Designing a minibinder against an RNA methyltransferase

The target is an RNA methyltransferase from Actinomycetota.

Target sequence: MSRNVEPPTSVRSARVSAVRALAKKSERITTGQFIAEGIQSVREALTYEPGSISELYATGAMISQHPILSGAVEIADEVLAAMCDTKSPQGVIAVCHLPNISLSSLNATQGRVAILSNVRDPGNAGTIIRSADAFDFDAVLFVEDSVDPWSPKVVRSATGSHWHLPVTYGVSLSDAISWAHSQKCEVIAADLSGEDLLSTPTRAAWLFGNEAWGLSPAELSQADRTFRIPMNGRAESLNLATAAGIVFFLASQAR

Starting binder sequence: MKKYSQQIVYRVAAAYYALIGDKKRARYYMNKAYAYSPDDPEFLFILSKFTPEEREELKRKYGVR

The predicted pose of the binder on its target:
């Protein structure tokens, strides 16, 4: 793991700067790496993909509290804080290799897939990944100009779910739909003009759009059906992540 | 391990039943979920489906300081 790495002792060290740079998508692409911050994410990385961890840093306090961190490189609190993309560091950070997940390698064994088109808010993205994990979804596909699900904010928000199910990005909506059809999933898009969600197919890919504008007519035309989450006429909007969670709940009941 | 996943399921179920106006089931799943952050969007959404008096009761019972 990181046992042979000389520990950085200064917030100005090149190693600290390199880790902090992983907050940028271009750096994650160039290095093929991302960061997992906090004990929840790091525990999942150590449990499910220990070979993917290239560097593991922790404060002395965290190492003392958590035996799973025995292999971590101990660094000073202020050095670790300088690596982090949050103002409230949790005393542990892992540099991990990005998984190489392609659509051709994915199977929708259970017929539960989420497709997120132009979803831009990292908090929504992370919450949706967590919910998909909780409802035993096969995959979450980020398509079009969506937030990078491997950004530090999304990984932190998903609290370990990245290690429980496939999360992909960088594919087009049309490719995601073609894949869903190859998996015998019906593509069902969220839309205000859609049908009430009274019955759900056992195999579906659920398509959600941008937090502010939803799905464009072009996006909607690519779906097999549209659906509308039932709302009383008094509610103006439902948070995207809450809406997705409700749909996932209903999908899990269809069996 | 699955405790975390179960908590999410209860919170979402509470939100669903609140959405469709089933206050009894919404309360049942809120009780299973137990505690909410006061600014949690799901909690705020659920509270919006109850009367002002009921909201104060639910905030006291399930809101975490």
């Amino acid at each position: 793991m990181s046992r042979n790495v000389e520990p950085p002792t200064s917030v100005r060290s090149a190693r600290v700067s390199a880790v902090r740079a992983l907050a940028k998508k271009s750096e994650r692409i160039t290095t093929g790496q991302f960061i997992a911050e906090g004990i929840q994410s790091v525990r999942e990385a150590l449990t499910y993909e220990p070979g993917s961890i290239s560097e593991l840093y922790a404060t002395g306090a965290m190492i003392s509290q958590h035996p799973i961190l025995s292999g971590a490189v101990e660094i000073a609190d202020e050095v670790l804080a300088a690596m982090c993309d949050t103002k409230s560091p949790q005393g542990v950070i892992a540099v991990c290799h990005l998984p190489n997940i392609s659509l051709s390698s994915l199977n929708a064994t259970q017929g539960r897939v989420a497709i997120l088109s132009n979803v831009r808010d990292p908090g929504n993205a992370g919450t949706i990944i967590r919910s998909a994990d909780a409802f035993d979804f096969d995959a979450v596909l980020f398509v079009e100009d969506s937030v990078d699900p491997w950004s530090p904010k999304v990984v932190r928000s998903a609290t370990g779910s990245h290690w429980h199910l496939p999360v992909t990005y960088g594919v087009s909506l049309s490719d995601a739909i073609s894949w869903a059809h190859s998996q015998k999933c019906e593509v069902i898009a969220a839309d205000l003009s859609g049908e009430d969600l009274l019955s759900t197919p056992t195999r579906a890919a659920w398509l959600f759009g941008n937090e502010a504008w939803g799905l464009s007519p072009a996006e909607l035309s690519q779906a097999d059906r549209t659906f509308r989450i039932p709302m009383n006429g008094r509610a103006e909007s439902l948070n995207l992540a809450t809406a997705a969670g409700i749909v996932f709940f209903l999908a899990s009941q269809a069996r | 391990m699955k405790k975390y996943s179960q908590q999410i399921v209860y919170r979402v179920a509470a939100a669903y039943y609140a959405l469709i106006g089933d206050k009894k089931r919404a309360r049942y799943y809120m009780n299973k979920a137990y505690a909410y952050s006061p600014d949690d969007p799901e909690f705020l959404f659920i509270l919006s489906k109850f009367t002002p008096e009921e909201r104060e009761e639910l905030k006291r019972k399930y809101g975490v300081r």

All structures and binding outcomes here are predictions, with no laboratory measurement behind them.

1. Q: What does V12->S, in the binder's first helix, do to the starting design?

A: Computed binding goes up sharply, and this becomes the working design. V12 lies against target F135, G245, I246 and F249, while serine keeps only F135 and G245. The binder shifts, bringing its I8, V9 and Y17 against target S131, A134 and F249, respectively. The smaller side chain probably lets the helix settle so that its neighbors fit better.

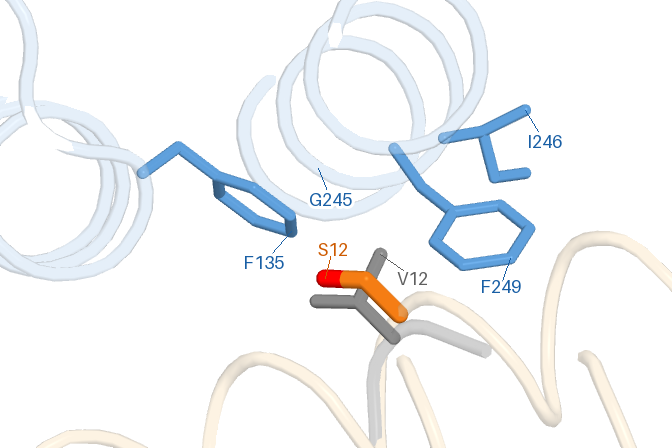
V12->S near target F135, G245, I246 and F249, with the old side chain gray, the new one orange and target residues blue. These views use one predicted model apiece and draw its polar contacts as dashes; only those that persist from model to model count as bonds in the text.

2. Q: How does N31->E, in the binder's second helix, fare?

A: The calculation strongly disfavors it, and it is dropped. Neither side chain holds a lasting contact with the target, yet the binder moves. Its E42 gains a hydrogen bond to target T242, but its L19 leaves target P230 and I246, and its P41 leaves target N239. Any effect of the added charge seems indirect.

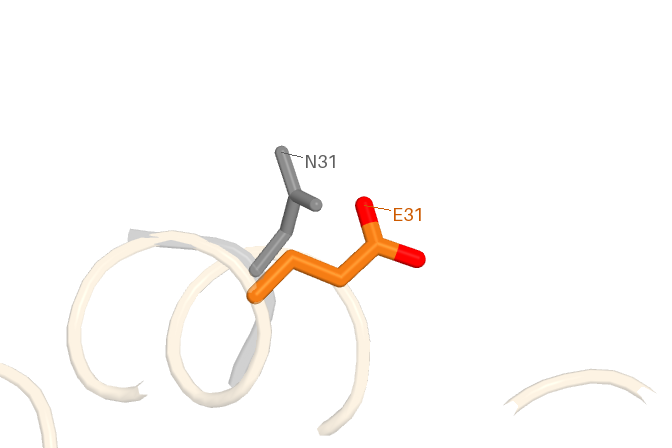
N31->E, with no target residue near enough to draw.

3. Q: What follows from A13->F/Y16->F/F45->D/K49->H?

A: Computed binding falls steeply, so the working design stands. Beforehand, binder A13 and Y16 meet target F249, and binder F45 rests on target L238 and T242. The variant cannot be placed reliably. A charged aspartate would suit that leucine poorly, though this round cannot single out a cause.

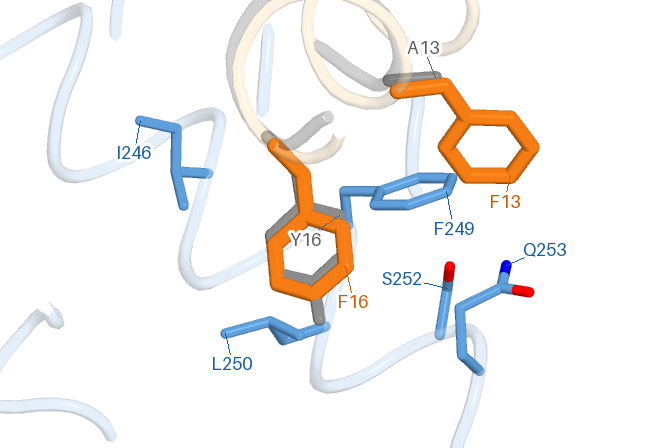
Y16->F and A13->F laid onto the earlier pose, near target I246, F249 and L250.

4. Q: Where does A13->R/E42->H/F45->M/K49->I take computed binding?

A: Far down, and the changes are discarded. Binder R13 still meets target F249, but the third helix switches partners: position 42 trades target T242 for a hydrogen bond to T127, position 45 trades L238 and T242 for N239, and I49 engages R234. Binder M1 reaches target H164, while binder V9, Y17 and P41 lose target A134, F249 and N239, respectively. The new contacts apparently fail to repay those losses.

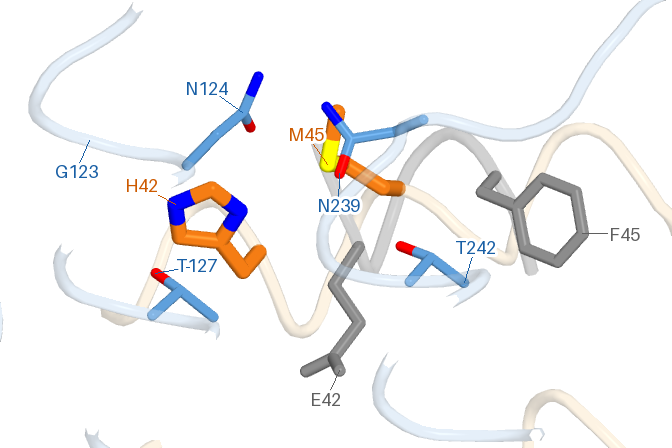
F45->M and E42->H near target T127, N239 and T242, with the old binder laid onto the new pose.

5. Q: How does the calculation treat K2->I/S5->E/V9->A/Y17->F?

A: It disfavors the set, which is not kept. Binder E5 still touches target A134 but puts a negative charge near target D133. Binder A9 keeps target F135 and loses A134, while binder I2 loses the lysine's faint contacts. Binder F17 retains target F249, and binder L19 gains target I229. Charge repulsion and thinner packing are both plausible costs.

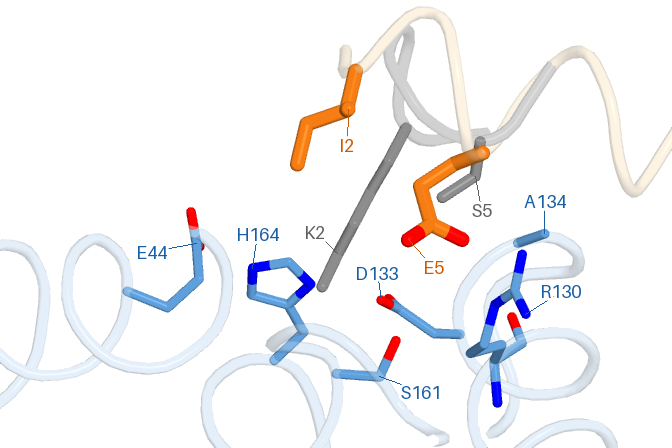
K2->I and S5->E near target D133, A134 and H164, with the old binder laid onto the new pose.

6. Q: What happens with V9->F/A13->K/L19->F/P41->A?

A: Computed binding drops a long way, and the working design stays. No dependable arrangement emerges for the variant. Binder V9 had fitted against target A134 and F135, A13 against F249, L19 against P230 and I246, and P41 against N239. Larger side chains along the first helix may crowd this face, but their effects are not separated.

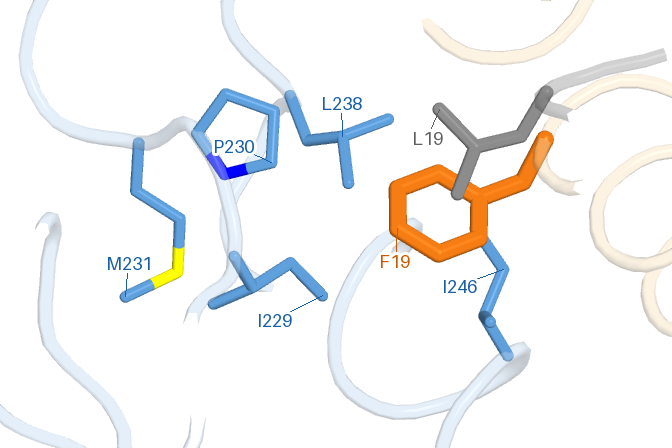
L19->F among target I229, P230, M231, L238 and I246.

7. Q: What does K49->H do by itself?

A: It is heavily disfavored by the calculation and set aside. Binder K49 only grazes target N232, and histidine only grazes target R234. As the binder shifts, its E42 gains a hydrogen bond to target T242, while its V9 and P41 lose target A134 and N239. The faint contacts at position 49 do not explain so large an effect.

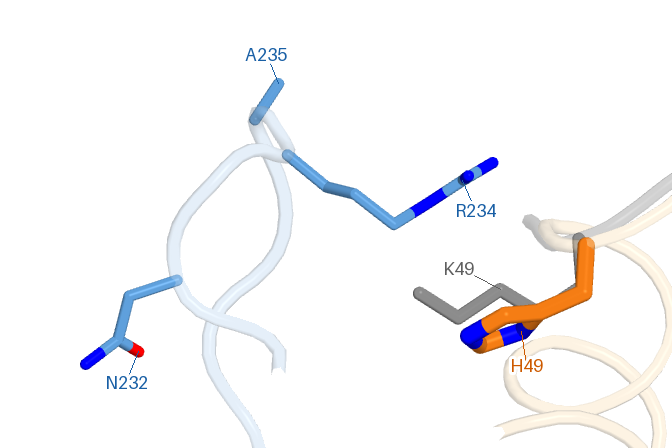
K49->H beside target N232, R234 and A235.

8. Q: How does Y4->N/A15->G/L19->K/F45->L compare with the working design?

A: Its computed binding is much lower, and nothing is carried forward. Binder A15 and L19 had shared target I246, with binder F45 on target L238 and T242; the variant has no trustworthy placement. Glycine can loosen a helix, and lysine brings charge to a nonpolar patch, so either could contribute.

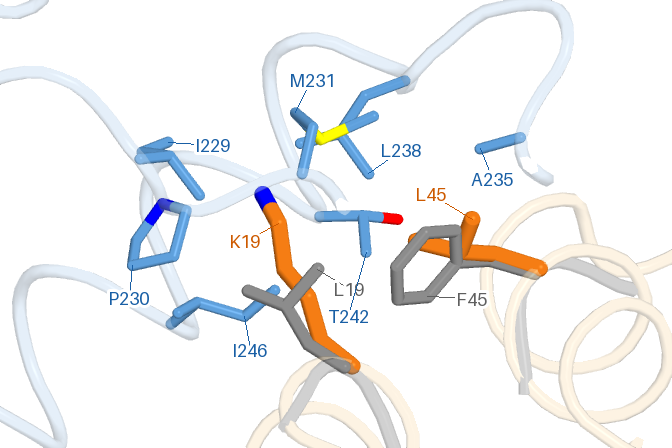
L19->K and F45->L laid onto the earlier pose, near target P230, L238, T242 and I246.

9. Q: What is the effect of L19->R alone?

A: Computed binding goes down sharply, so leucine stays. Arginine keeps target I246 but loses P230. The binder moves, its Y4 gaining target R130 and its V9 losing target A134. Arginine's hydrocarbon stem can stand in for part of leucine, but its charged tip probably suits this greasy patch poorly.

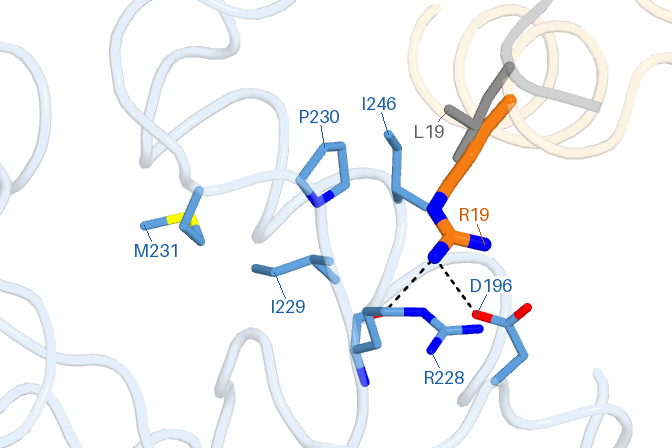
L19->R near target R228, I229, P230, M231 and I246.

10. Q: What comes of I8->F/R11->Q/L19->K/F45->H?

A: The calculation strongly disfavors it, leaving the working design as it is. Binder I8 had nestled against target R130, S131 and A134, while binder R11 had no regular partner. The variant's position is too uncertain to read contacts from. Crowding at position 8 is possible, as is lost nonpolar packing at 19 and 45.

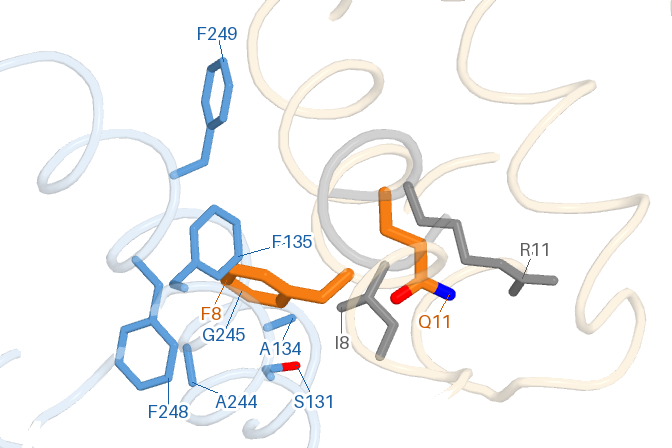
I8->F and R11->Q laid onto the earlier pose, near target S131, A134 and F135.

11. Q: How does computed binding respond to Y16->F?

A: It stays about level, and the working design keeps tyrosine. Both rings lie against target I246, F249 and L250, and binder L19 picks up target I229. This suggests that the aromatic ring does the work at position 16 and the hydroxyl adds little.

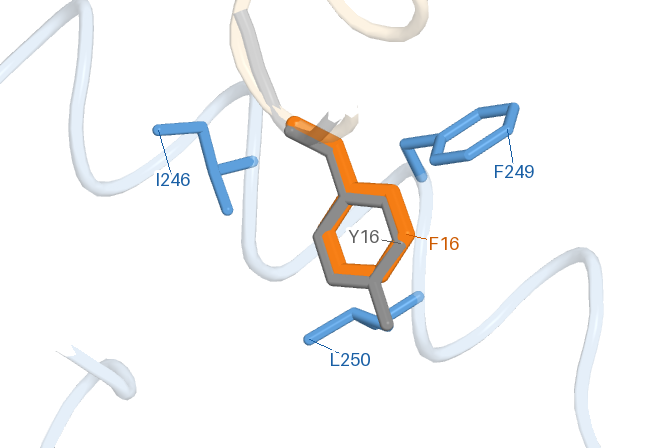
Y16->F against target I246, F249 and L250.

12. Q: What does K2->S/Y4->D/Q7->R/Y34->D do?

A: Computed binding goes up, and all these changes enter the working design. Binder K2 and Y4 had only brushed the target around D133 and H164, and none of the new residues makes a lasting contact. Direct contacts at these positions therefore do not explain the gain. Altered overall charge or helix stability might, but no single change can be credited.

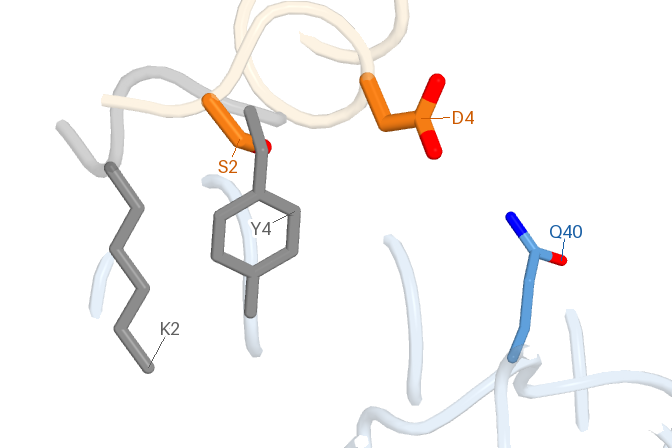
Y4->D and K2->S with target Q40, the old binder laid onto the new pose.

13. Q: How does A15->T fare?

A: The calculation disfavors it, so alanine remains. Both residues touch target I246, but with threonine, binder E42 loses target T242. Threonine is branched and less suited to a helix, and its added bulk may disturb a close fit.

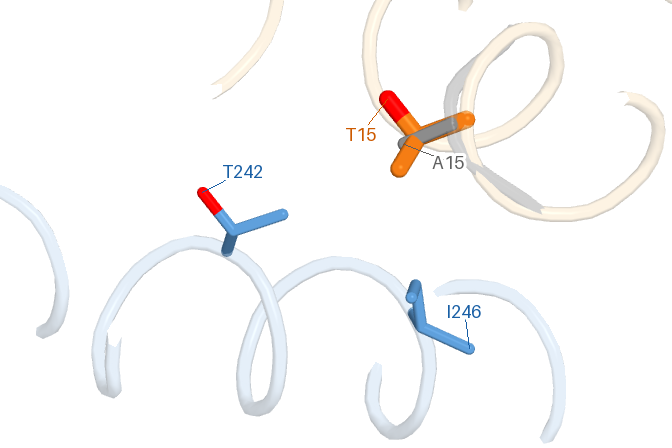
A15->T beside target T242 and I246.

14. Q: What results from S5->L/S12->R/A13->L/E42->R?

A: There is a large fall in computed binding, and the set is dropped. The small binder residues S5, S12 and A13 had sat against target A134, F135, G245 and F249, with binder E42 on target T242. No reliable complex is predicted afterward. Given round 1, arginine at position 12 is a likely misfit, though it is not tested alone.

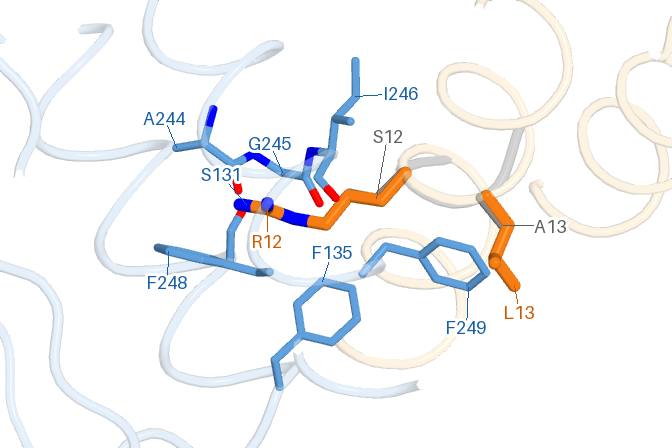
S12->R and A13->L laid onto the earlier pose, near target F135, G245 and F249.

15. Q: Which way does R7->Q/I8->F/S12->V/A15->L move computed binding?

A: Steeply down, so the working design holds. The variant finds no convincing place on the target. It restores the valine removed in round 1 and enlarges binder I8, by target S131 and A134, and binder A15, by target I246. Together these may prop the helix away from the surface.

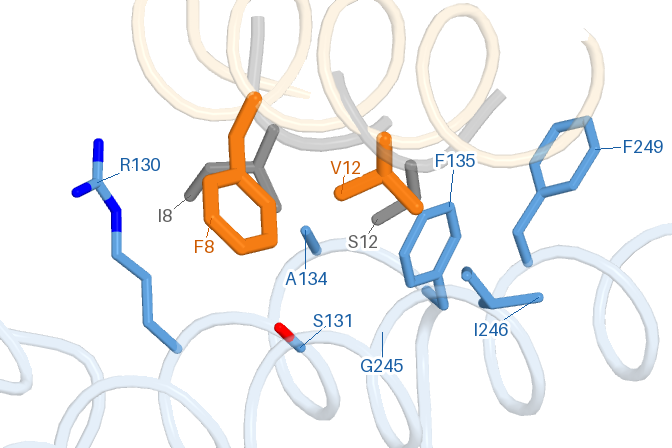
S12->V and I8->F near target S131, A134, F135 and G245.

16. Q: What does the calculation make of S5->F/Y16->D/Y17->Q/K49->R?

A: It disfavors them by a wide margin, and none is kept. In the working design, binder Y16 and Y17 both lean on target F249, binder S5 touches target A134, and binder K49 now forms a salt bridge with target E236. The variant's contacts cannot be assigned. Replacing both rings with polar groups plausibly removes useful packing, though the other changes may matter too.

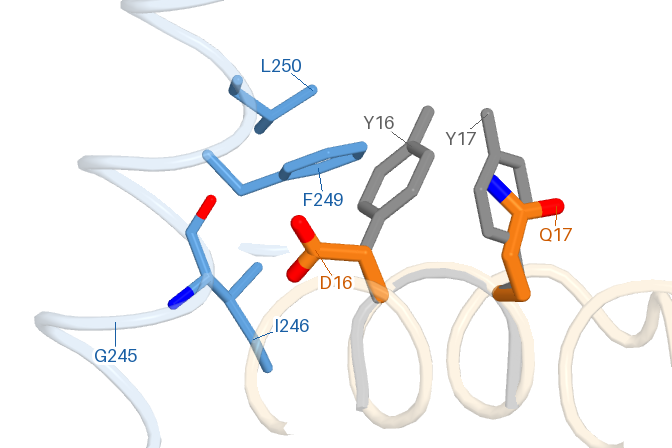
Y16->D and Y17->Q laid onto the earlier pose, near target I246, F249 and L250.

17. Q: What happens with S5->Y/I8->D/E42->H/F45->W?

A: Computed binding goes down greatly, and the changes are left out. Binder Y5 adds contact with target D133. Binder D8 forms a salt bridge with target R130 but lacks isoleucine's contact with S131. Binder H42 hydrogen-bonds to target T242 and binder W45 to the backbone of target E236, while binder P41 loses target N239. The new polar bonds may not cover the cost of lost packing and of drawing a charge out of water.

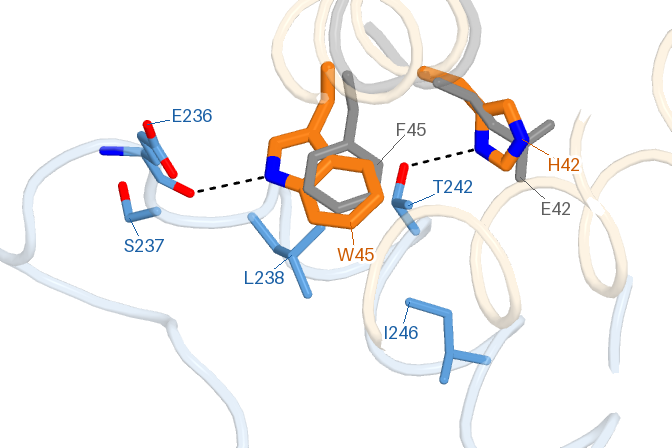
F45->W and E42->H near target E236, L238 and T242.

The best design overall comes from round 12 and carries K2->S/Y4->D/Q7->R/V12->S/Y34->D. Its computed binding is far above that of the start, and its interface is predicted with confidence.

Final binder sequence: MSKDSQRIVYRSAAAYYALIGDKKRARYYMNKADAYSPDDPEFLFILSKFTPEEREELKRKYGVR

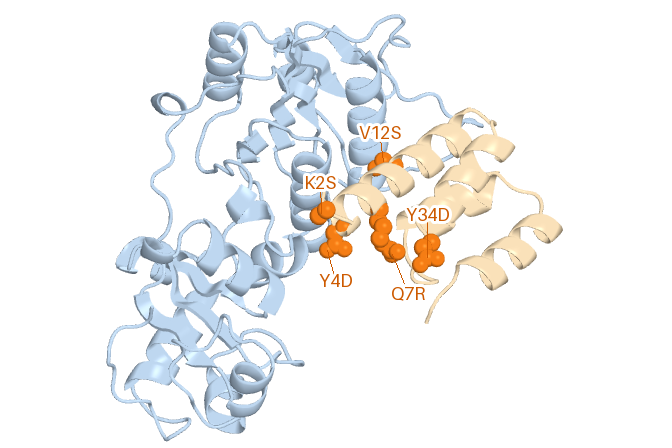
The whole final complex, with the target pale blue, the binder pale orange and side chains that differ from the start as orange spheres.

The predictions favor a first helix that lies close against a largely nonpolar target surface. Small binder residues suit its center: serine at 12, against target F135 and G245, and alanine at 15, against target I246. Binder S5 and A13 are also small, though their replacements appear only in combinations.

Around that center, the favored designs keep hydrophobic side chains: binder I8 and V9 by target A134, aromatic rings at 16 and 17 on target F249, and L19 against target I229, P230, M231 and I246. Tyrosine and phenylalanine serve about equally at 16. In the third helix, binder P41, E42, F45 and K49 meet target N239, T242, L238 and E236, respectively.

The predictions argue against added bulk at binder positions 12 and 15, positive charge at 19 and, less certainly, acidic residues at 5, 8, 16 and 45. New hydrogen bonds do not assure a computed gain when existing packing is lost. Positions with little or no target contact also need care, since changes there move computed binding in both directions.